A nanobody against charged multivesicular body protein 2b-B

An arginine at the very end of the target chain marked this site, offering a positive charge beside a run of phenylalanine and leucine side chains. The target was charged multivesicular body protein 2b-B from Bacteroidales, possibly a single domain of it. No binder described here was made or assayed; structures and binding effects alike were predicted.

Target sequence: MKDYYFIMNAGVKAGGEITHAVLEGKIVSAPKGYDTFTGIEAAREKLACGNIRQQMEEFGIELEIVPVNTDFLLR

Starting nanobody: QVQLVQSGGGLVQAGGSLRLSCAASVRPFGIFLMGWYRQAPGKQRELVADIIGESDTKYADSGKGRFTISRDNAKNTVYLQMNRLKPEDTAVYYCHAVPLSYLGDEAWGQGTQVTVSS

This is the structural model for those sequences.
């Protein structure tokens, strides 16, 4: 299994709706796609970026790193 | 406990087209990674297409250029458009959902027969 992650609004891992995600290096509302991060360190690094931290404050949201089960994907 | 109900399929002449549909019973539909599998007689079940989000699609070589996966989250439905069908595409087709949530399990549709005659 490959080590893939998305970055999304908090609550998705608990079964909540996807309302925001990191796409093309920034937080996007009502996203139609998601950036894929290979390895947990890449995802943590993106989450720590100044622009992402600023956008979290602007949107009033928290993000979480979401594991992706690649056993069921052509990737 | 998502339920996936498939429709479409049937008998078609080689060169024809079919669209398979798979409707989900639960919200939020968007947290599910969706894919289409098929199983021909005497063969293992194989993944033929998947979709992440609404537009990130991938296809197995056997259907690339002929098959298109799409989803309509407002209708909780995923589709497989199959064009230029060949007898080798004859199989039972299954939709498949995998949640991003810890709280759910994967689910499979009931399967639909696609038969392509020469």
């Amino acid at each position: 299994m490959k080590d893939y992650y998305f970055i999304m609004n908090a609550g998705v891992k608990a079964g909540g709706e996807i309302t925001h995600a990191v796409l093309e290096g920034k937080i996007v509302s009502a996203p139609k796609g998601y950036d894929t991060f290979t390895g947990i360190e890449a995802a943590r690094e993106k989450l720590a970026c100044g622009n992402i931290r600023q956008q979290m404050e602007e949107f009033g949201i928290e993000l979480e790193i979401v594991p992706v089960n690649t056993d069921f994907l052509l990737r | 406990q998502v339920q996936l109900v498939q429709s479409g399929g049937g008998l078609v002449q080689a060169g024809g087209s079919l669209r398979l549909s798979c409707a989900a019973s639960v919200r939020p539909f968007g947290i599910f990674l969706m894919g289409w599998y098929r199983q021909a007689p005497g063969k293992q079940r194989e993944l033929v297409a998947d979709i992440i989000g609404e537009s990130d699609t991938k296809y197995a070589d056997s259907g690339k250029g002929r098959f298109t996966i799409s989803r309509d989250n407002a209708k909780n439905t995923v589709y497989l458009q199959m064009n230029r069908l060949k007898p080798e595409d004859t199989a039972v087709y299954y939709c498949h959902a995998v949640p991003l949530s810890y709280l759910g399990d994967e689910a499979w549709g009931q399967g639909t027969q696609v038969t392509v005659s020469s």

Numbering runs sequentially along each chain and follows no antibody scheme. In the starting model, the binder's CDR2 lay against target Arg75, while CDR3 reached target Phe72 and a hydrophobic patch around target Phe6. All mutations were in the binder, and each design was compared with the parent sequence, the best one up to that point.

Design 1. Asp50 went to Leu, Asp56 to Lys and Glu106 to Met. Both CDR2 aspartates had formed salt bridges with target Arg75, and Glu106 in CDR3 had rested on target Phe72. The combination was computed to be strongly unfavorable, and no reliable pose emerged. Losing the aspartates that paired with the arginine was a likely cause.

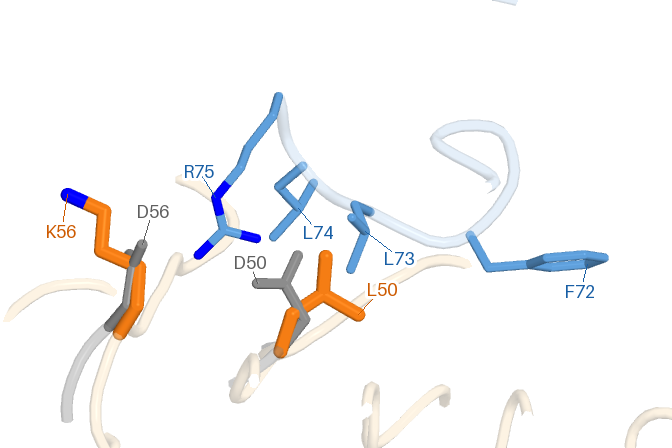
Asp50 to Leu and Asp56 to Lys, overlaid on the parent pose near target Leu73, Leu74 and Arg75, with old side chains gray, new ones orange and target residues blue. The close-ups each come from a single predicted structure, whose polar contacts are dashed; the text counts only contacts that most of the models share.

Design 2. In CDR2, Ile52 became Glu and Gly53 became Gln. The isoleucine had packed against target Phe6, Tyr34, Leu73 and Arg75; the glycine had only grazed target Lys32 and Tyr34. Binding was computed to be far less favorable. The complex was too uncertain to inspect, but a carboxylate would probably sit poorly among those largely hydrophobic neighbors.

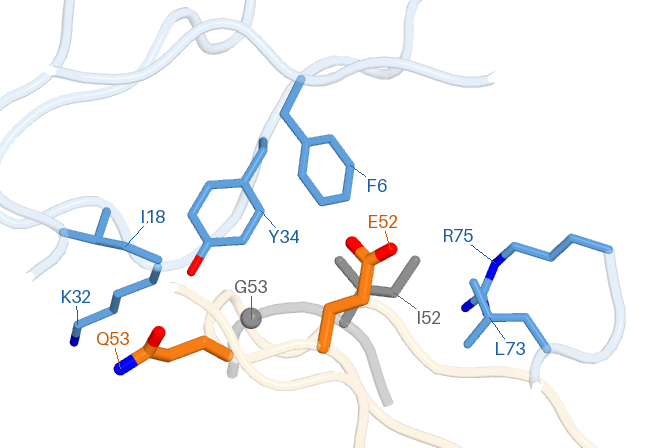
Ile52 to Glu and Gly53 to Gln, overlaid on the parent pose near target Phe6, Lys32, Tyr34 and Leu73.

Design 3. Gly30 to Ile in CDR1 accompanied Leu100 to Val in CDR3. Gly30 had brushed target Ile18 and Tyr34, while Leu100 had covered target Phe6, Met8, Val12 and Val66. These mutations were computed to be highly unfavorable. Ile30 found no stable partner, and Val100 reached only Phe6 and Val66. Although binder Leu33 gained target Leu73, backbone hydrogen bonds to target Lys32 and Lys13 disappeared. Valine may have been too short for the patch.

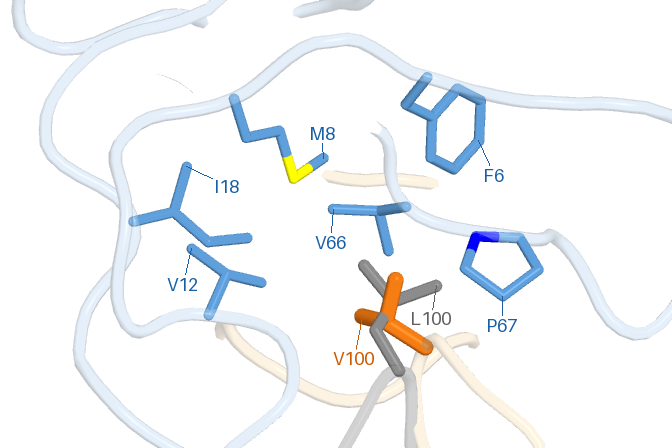
Leu100 to Val, with target Phe6, Met8, Val12 and Val66.

Design 4. Gly53, at the edge of target Lys32 and Tyr34, was changed to Val, and Leu100, on the Phe6 patch, to Ile. The computed effect was very unfavorable, with no dependable binding mode. Both new side chains branch close to the backbone, and either might have crowded its surroundings.

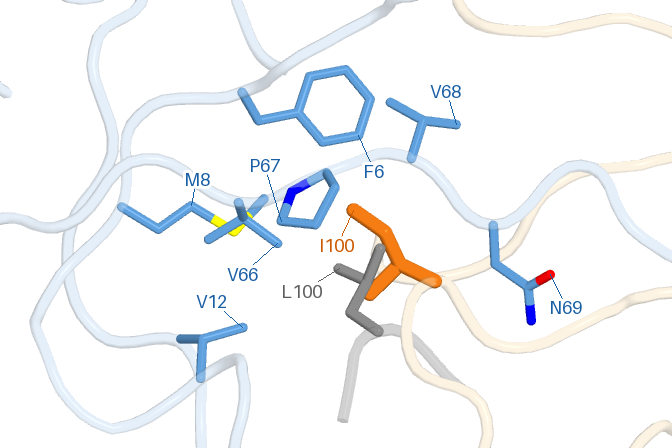
Leu100 to Ile, with target Phe6, Met8, Val12 and Val66.

Design 5. Leu100 to Ile was next paired with Gly53 to Asn, placing a polar group near target Lys32 and Tyr34. This too was computed to be strongly unfavorable and left the pose unresolved. The shared isoleucine was suspect, although valine and asparagine might both have been too large for position 53.

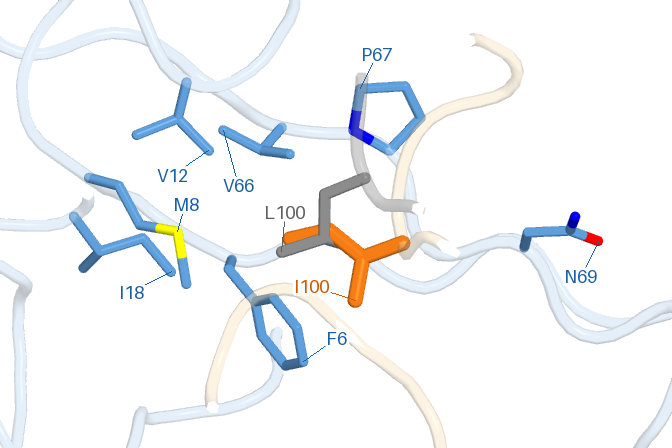
Leu100 to Ile, with target Phe6, Ile18, Val66 and Pro67.

Design 6. Ile52, which lay against target Phe6 and Leu73, became Leu. Ser101 in CDR3, which had hydrogen-bonded to the backbone of target Lys13 and Gly15, also became Leu. Together they were computed to be markedly unfavorable, and the binder could not be placed reliably. Leucine cannot replace a serine hydroxyl, and its shape may have fitted position 52 poorly.

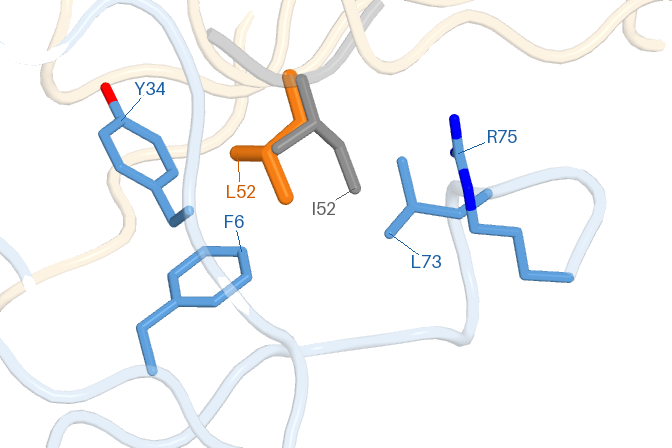
Ile52 to Leu, overlaid on the parent pose near target Phe6, Tyr34, Leu73 and Arg75.

Design 7. Lys58 to Arg in CDR2 came with Leu103 to Ile in CDR3. The lysine had lain along target Leu74 and Arg75, and the leucine against target Ala14. Conservative as they were, the mutations were computed to be highly unfavorable. No credible complex formed, and the parent's contacts did not explain why.

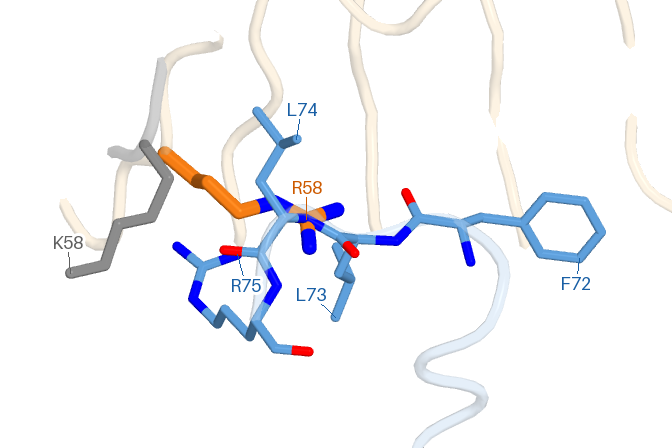
Lys58 to Arg, overlaid on the parent pose near target Leu74 and Arg75.

Design 8. The mutations were Pro28 to Leu and Ile31 to Thr in CDR1, plus Asp56 to His. Pro28 had touched target Glu17, Ile31 target Gly15 and Ile18, and Asp56 target Arg75. The result was computed to be far less favorable than the parent sequence, with no trustworthy pose. Loop rigidity, hydrophobic packing or the salt bridge could each have been the important loss.

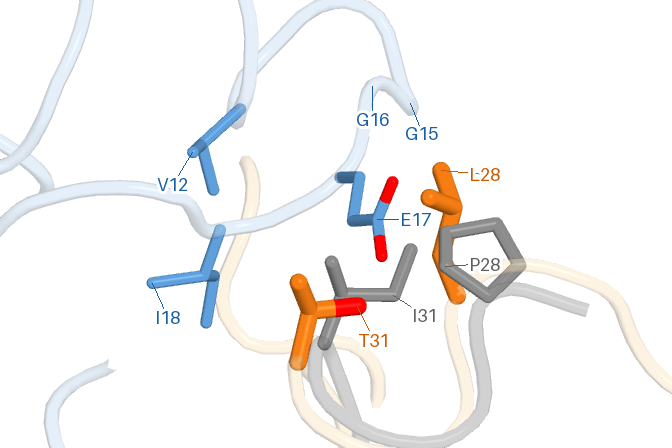
Ile31 to Thr and Pro28 to Leu, overlaid on the parent pose near target Gly15, Glu17 and Ile18.

Design 9. Glu54 in CDR2 became Trp, and Ser101 became Val. Glu54 had met target Lys32 through packing and a backbone hydrogen bond; Ser101 had bonded to the backbone of target Lys13 and Gly15. A large unfavorable change was computed, and the pose was uncertain. Removing an acid beside a lysine, or replacing the small polar serine, might have accounted for it.

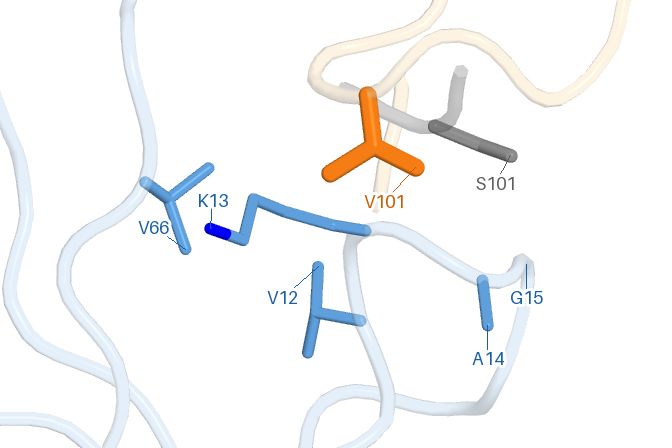
Ser101 to Val, overlaid on the parent pose near target Lys13, Ala14 and Gly15.

Design 10. Gly53 went to Ala, Thr57 to Met and Tyr102 to Asp. Gly53 had skimmed target Lys32 and Tyr34, and Thr57 in CDR2 target Arg75; Tyr102 in CDR3 had packed on target Lys13 and shared a backbone hydrogen bond with it. The set was computed to be favorable and became the parent sequence. Ala53 now packed against Lys32 and Tyr34, Met57 stayed peripheral, and Asp102 kept the Lys13 contacts. Binder Ser55 gained packing and a backbone bond with target Lys32, and binder Leu33 reached target Leu73, though Leu100 lost target Val12. A methyl group filling a small gap and an acid near a lysine could both have helped.

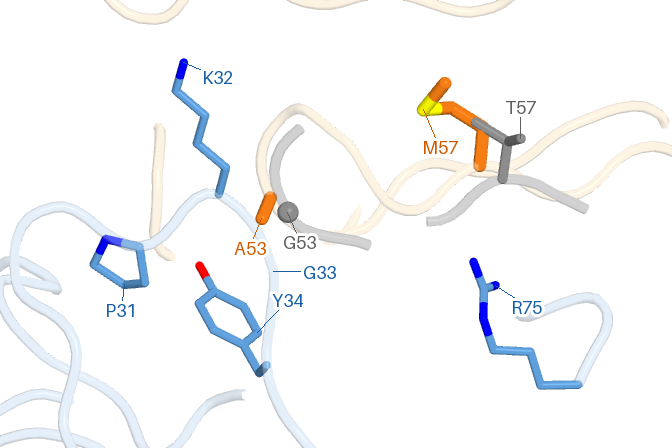
Gly53 to Ala and Thr57 to Met, with target Lys32, Tyr34 and Arg75.

Design 11. Ile52, still against target Phe6, Tyr34, Leu73 and Arg75, was shortened to Val, while Ala53, against target Lys32 and Tyr34, was lengthened to Lys. The pair was computed to be strongly unfavorable and yielded no convincing pose. A long, positive side chain beside target Lys32 may have been both crowded and repelled.

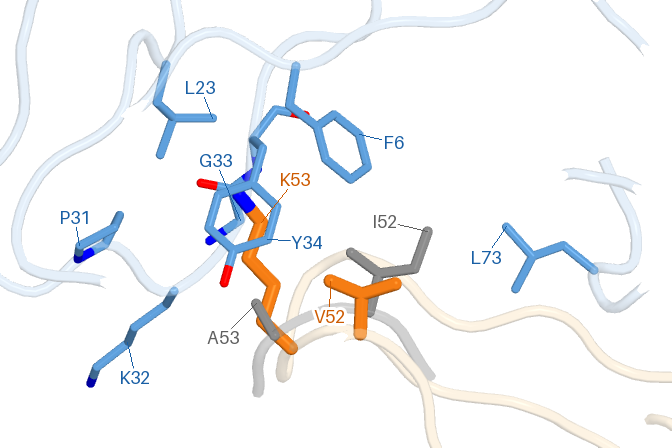
Ile52 to Val and Ala53 to Lys, overlaid on the parent pose near target Phe6, Lys32 and Tyr34.

Design 12. Ile52 to Asp, Leu100 to His and Leu103 to Tyr were combined. The first two residues had both packed on target Phe6, and the third on target Ala14. Binding was computed to be much less favorable, with no settled orientation. Polar groups probably suited the hydrophobic surface around Phe6 poorly.

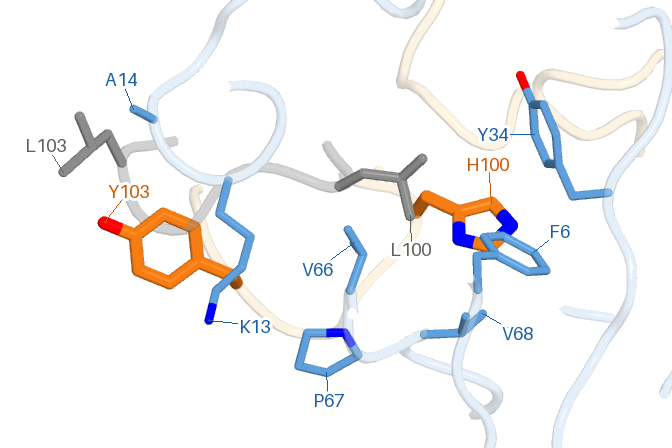
Leu100 to His and Leu103 to Tyr, overlaid on the parent pose near target Phe6, Ala14 and Val66.

Design 13. Ile52 to Val was paired with Leu103 to Gly, trimming the side chains that had touched target Phe6 and Ala14, respectively. This was computed to be favorable, and both mutations joined the parent sequence. Val52 gave up target Tyr34 but kept Phe6, Leu73 and Arg75. Gly103 made no lasting contact, and Leu100 regained target Val12. Smaller residues may have let the loops settle, though neither mutation could be credited alone. The result also pointed to Lys53 as the likelier problem in design 11.

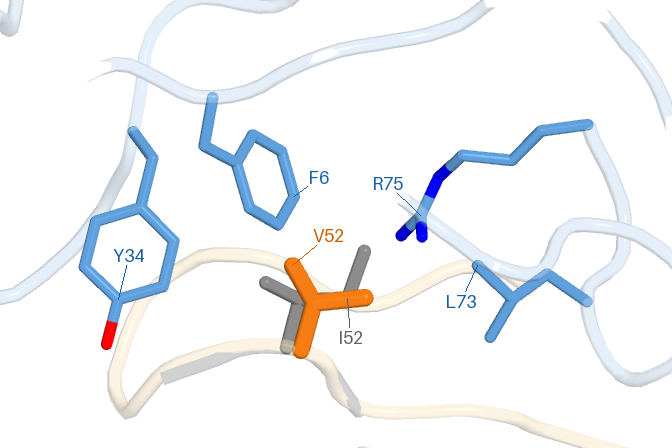
Ile52 to Val, with target Phe6, Tyr34, Leu73 and Arg75.

Design 14. Ser55, packed and backbone-bonded to target Lys32, became Leu. Ser101, which by now simply packed against target Lys13, became Lys. The computed outcome was highly unfavorable. Leu55 preserved the Lys32 contacts, but Lys101 lay on target Gly15 instead of Lys13. Binder Val52 traded target Arg75 for Tyr34, and Ala53 picked up target Lys32. Position 101 may have lacked room, although these modest shifts hardly explained so large an effect.

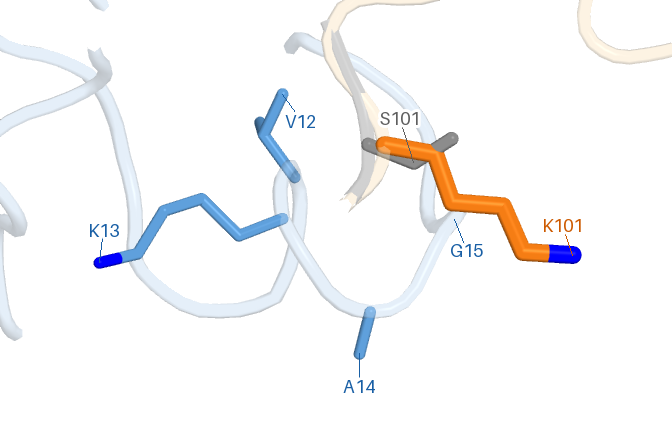
Ser101 to Lys, with target Lys13, Ala14 and Gly15.

Design 15. Glu54 went to His, Ser55 to Ile and Asp56 to Glu. The first two had bonded to the backbone of target Lys32, and Asp56 had paired with target Arg75. The rewritten loop was computed to be very unfavorable and had no reliable pose. Glutamate preserved the charge at position 56, so its extra length or the neighboring mutations were presumably responsible.

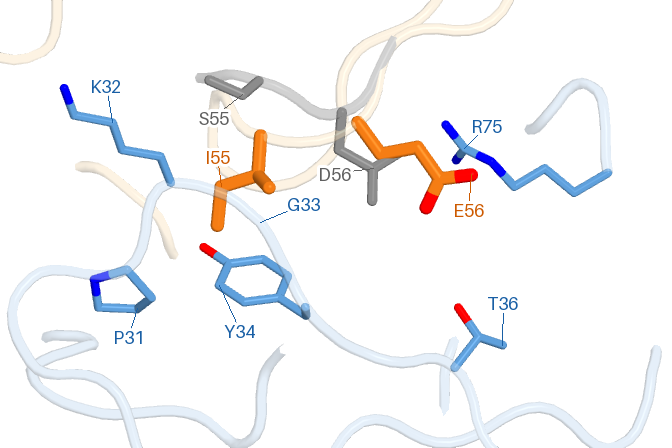
Asp56 to Glu and Ser55 to Ile, overlaid on the parent pose near target Lys32 and Arg75.

Design 16. Ser55 to Tyr and Asp56 to Met altered the residues facing target Lys32 and Arg75. They were computed to be strongly unfavorable, and the binder's position was left uncertain. Methionine could not form the salt bridge, and tyrosine may have crowded the turn.

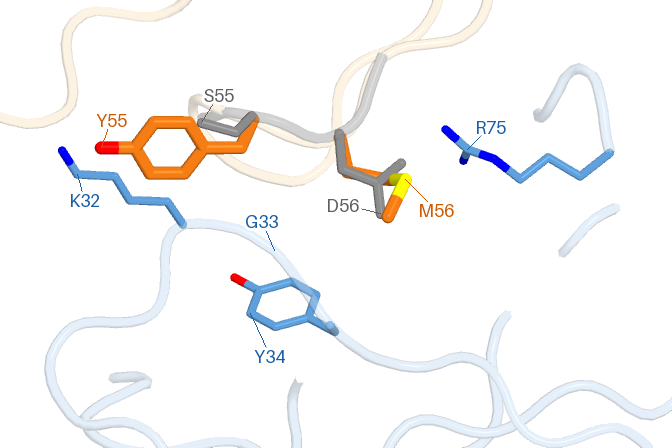
Ser55 to Tyr and Asp56 to Met, overlaid on the parent pose near target Lys32, Tyr34 and Arg75.

The best overall was design 13, carrying Ile52 to Val, Gly53 to Ala, Thr57 to Met, Tyr102 to Asp and Leu103 to Gly. Its binding was computed to be far more favorable than that of the starting nanobody, and its interface was modelled with confidence.

Final sequence: QVQLVQSGGGLVQAGGSLRLSCAASVRPFGIFLMGWYRQAPGKQRELVADIVAESDMKYADSGKGRFTISRDNAKNTVYLQMNRLKPEDTAVYYCHAVPLSDGGDEAWGQGTQVTVSS

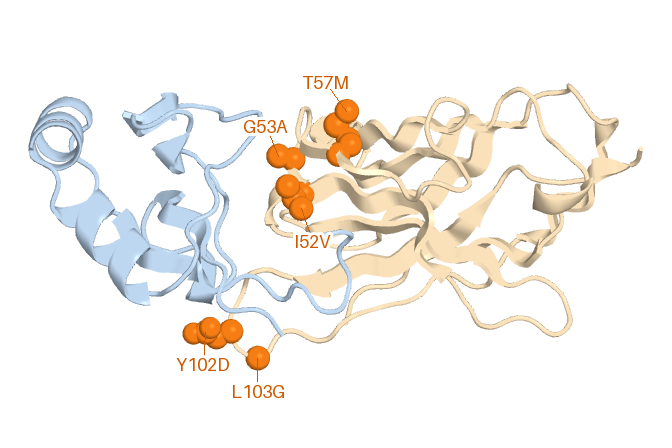
The final complex, with the target pale blue, the binder pale orange and side chains that differ from the start as orange spheres.

Because mutations always came in groups, the preferences at single positions remained inferences. The predictions favored short acids at binder positions 50 and 56 to hold target Arg75, and compact hydrophobic residues around target Phe6: valine at 52 and leucine at 100. Binder Leu33, Leu47, Lys58 and Ala60 covered target Leu73 and Leu74, while His96, Val98 and Glu106 lay on target Phe72, and Pro28 and Ile31 met target Glu17 and Ile18.

Near the target's lysines, the predictions favored small or acidic residues: Ala53, Glu54 and Ser55 by Lys32, and Ser101 and Asp102 by Lys13, with glycine sufficient at 103. They argued against replacing either aspartate at Arg75, putting polar groups on the Phe6 patch, substituting Leu100, or adding bulk or positive charge beyond alanine at 53 and serine at 55 and 101.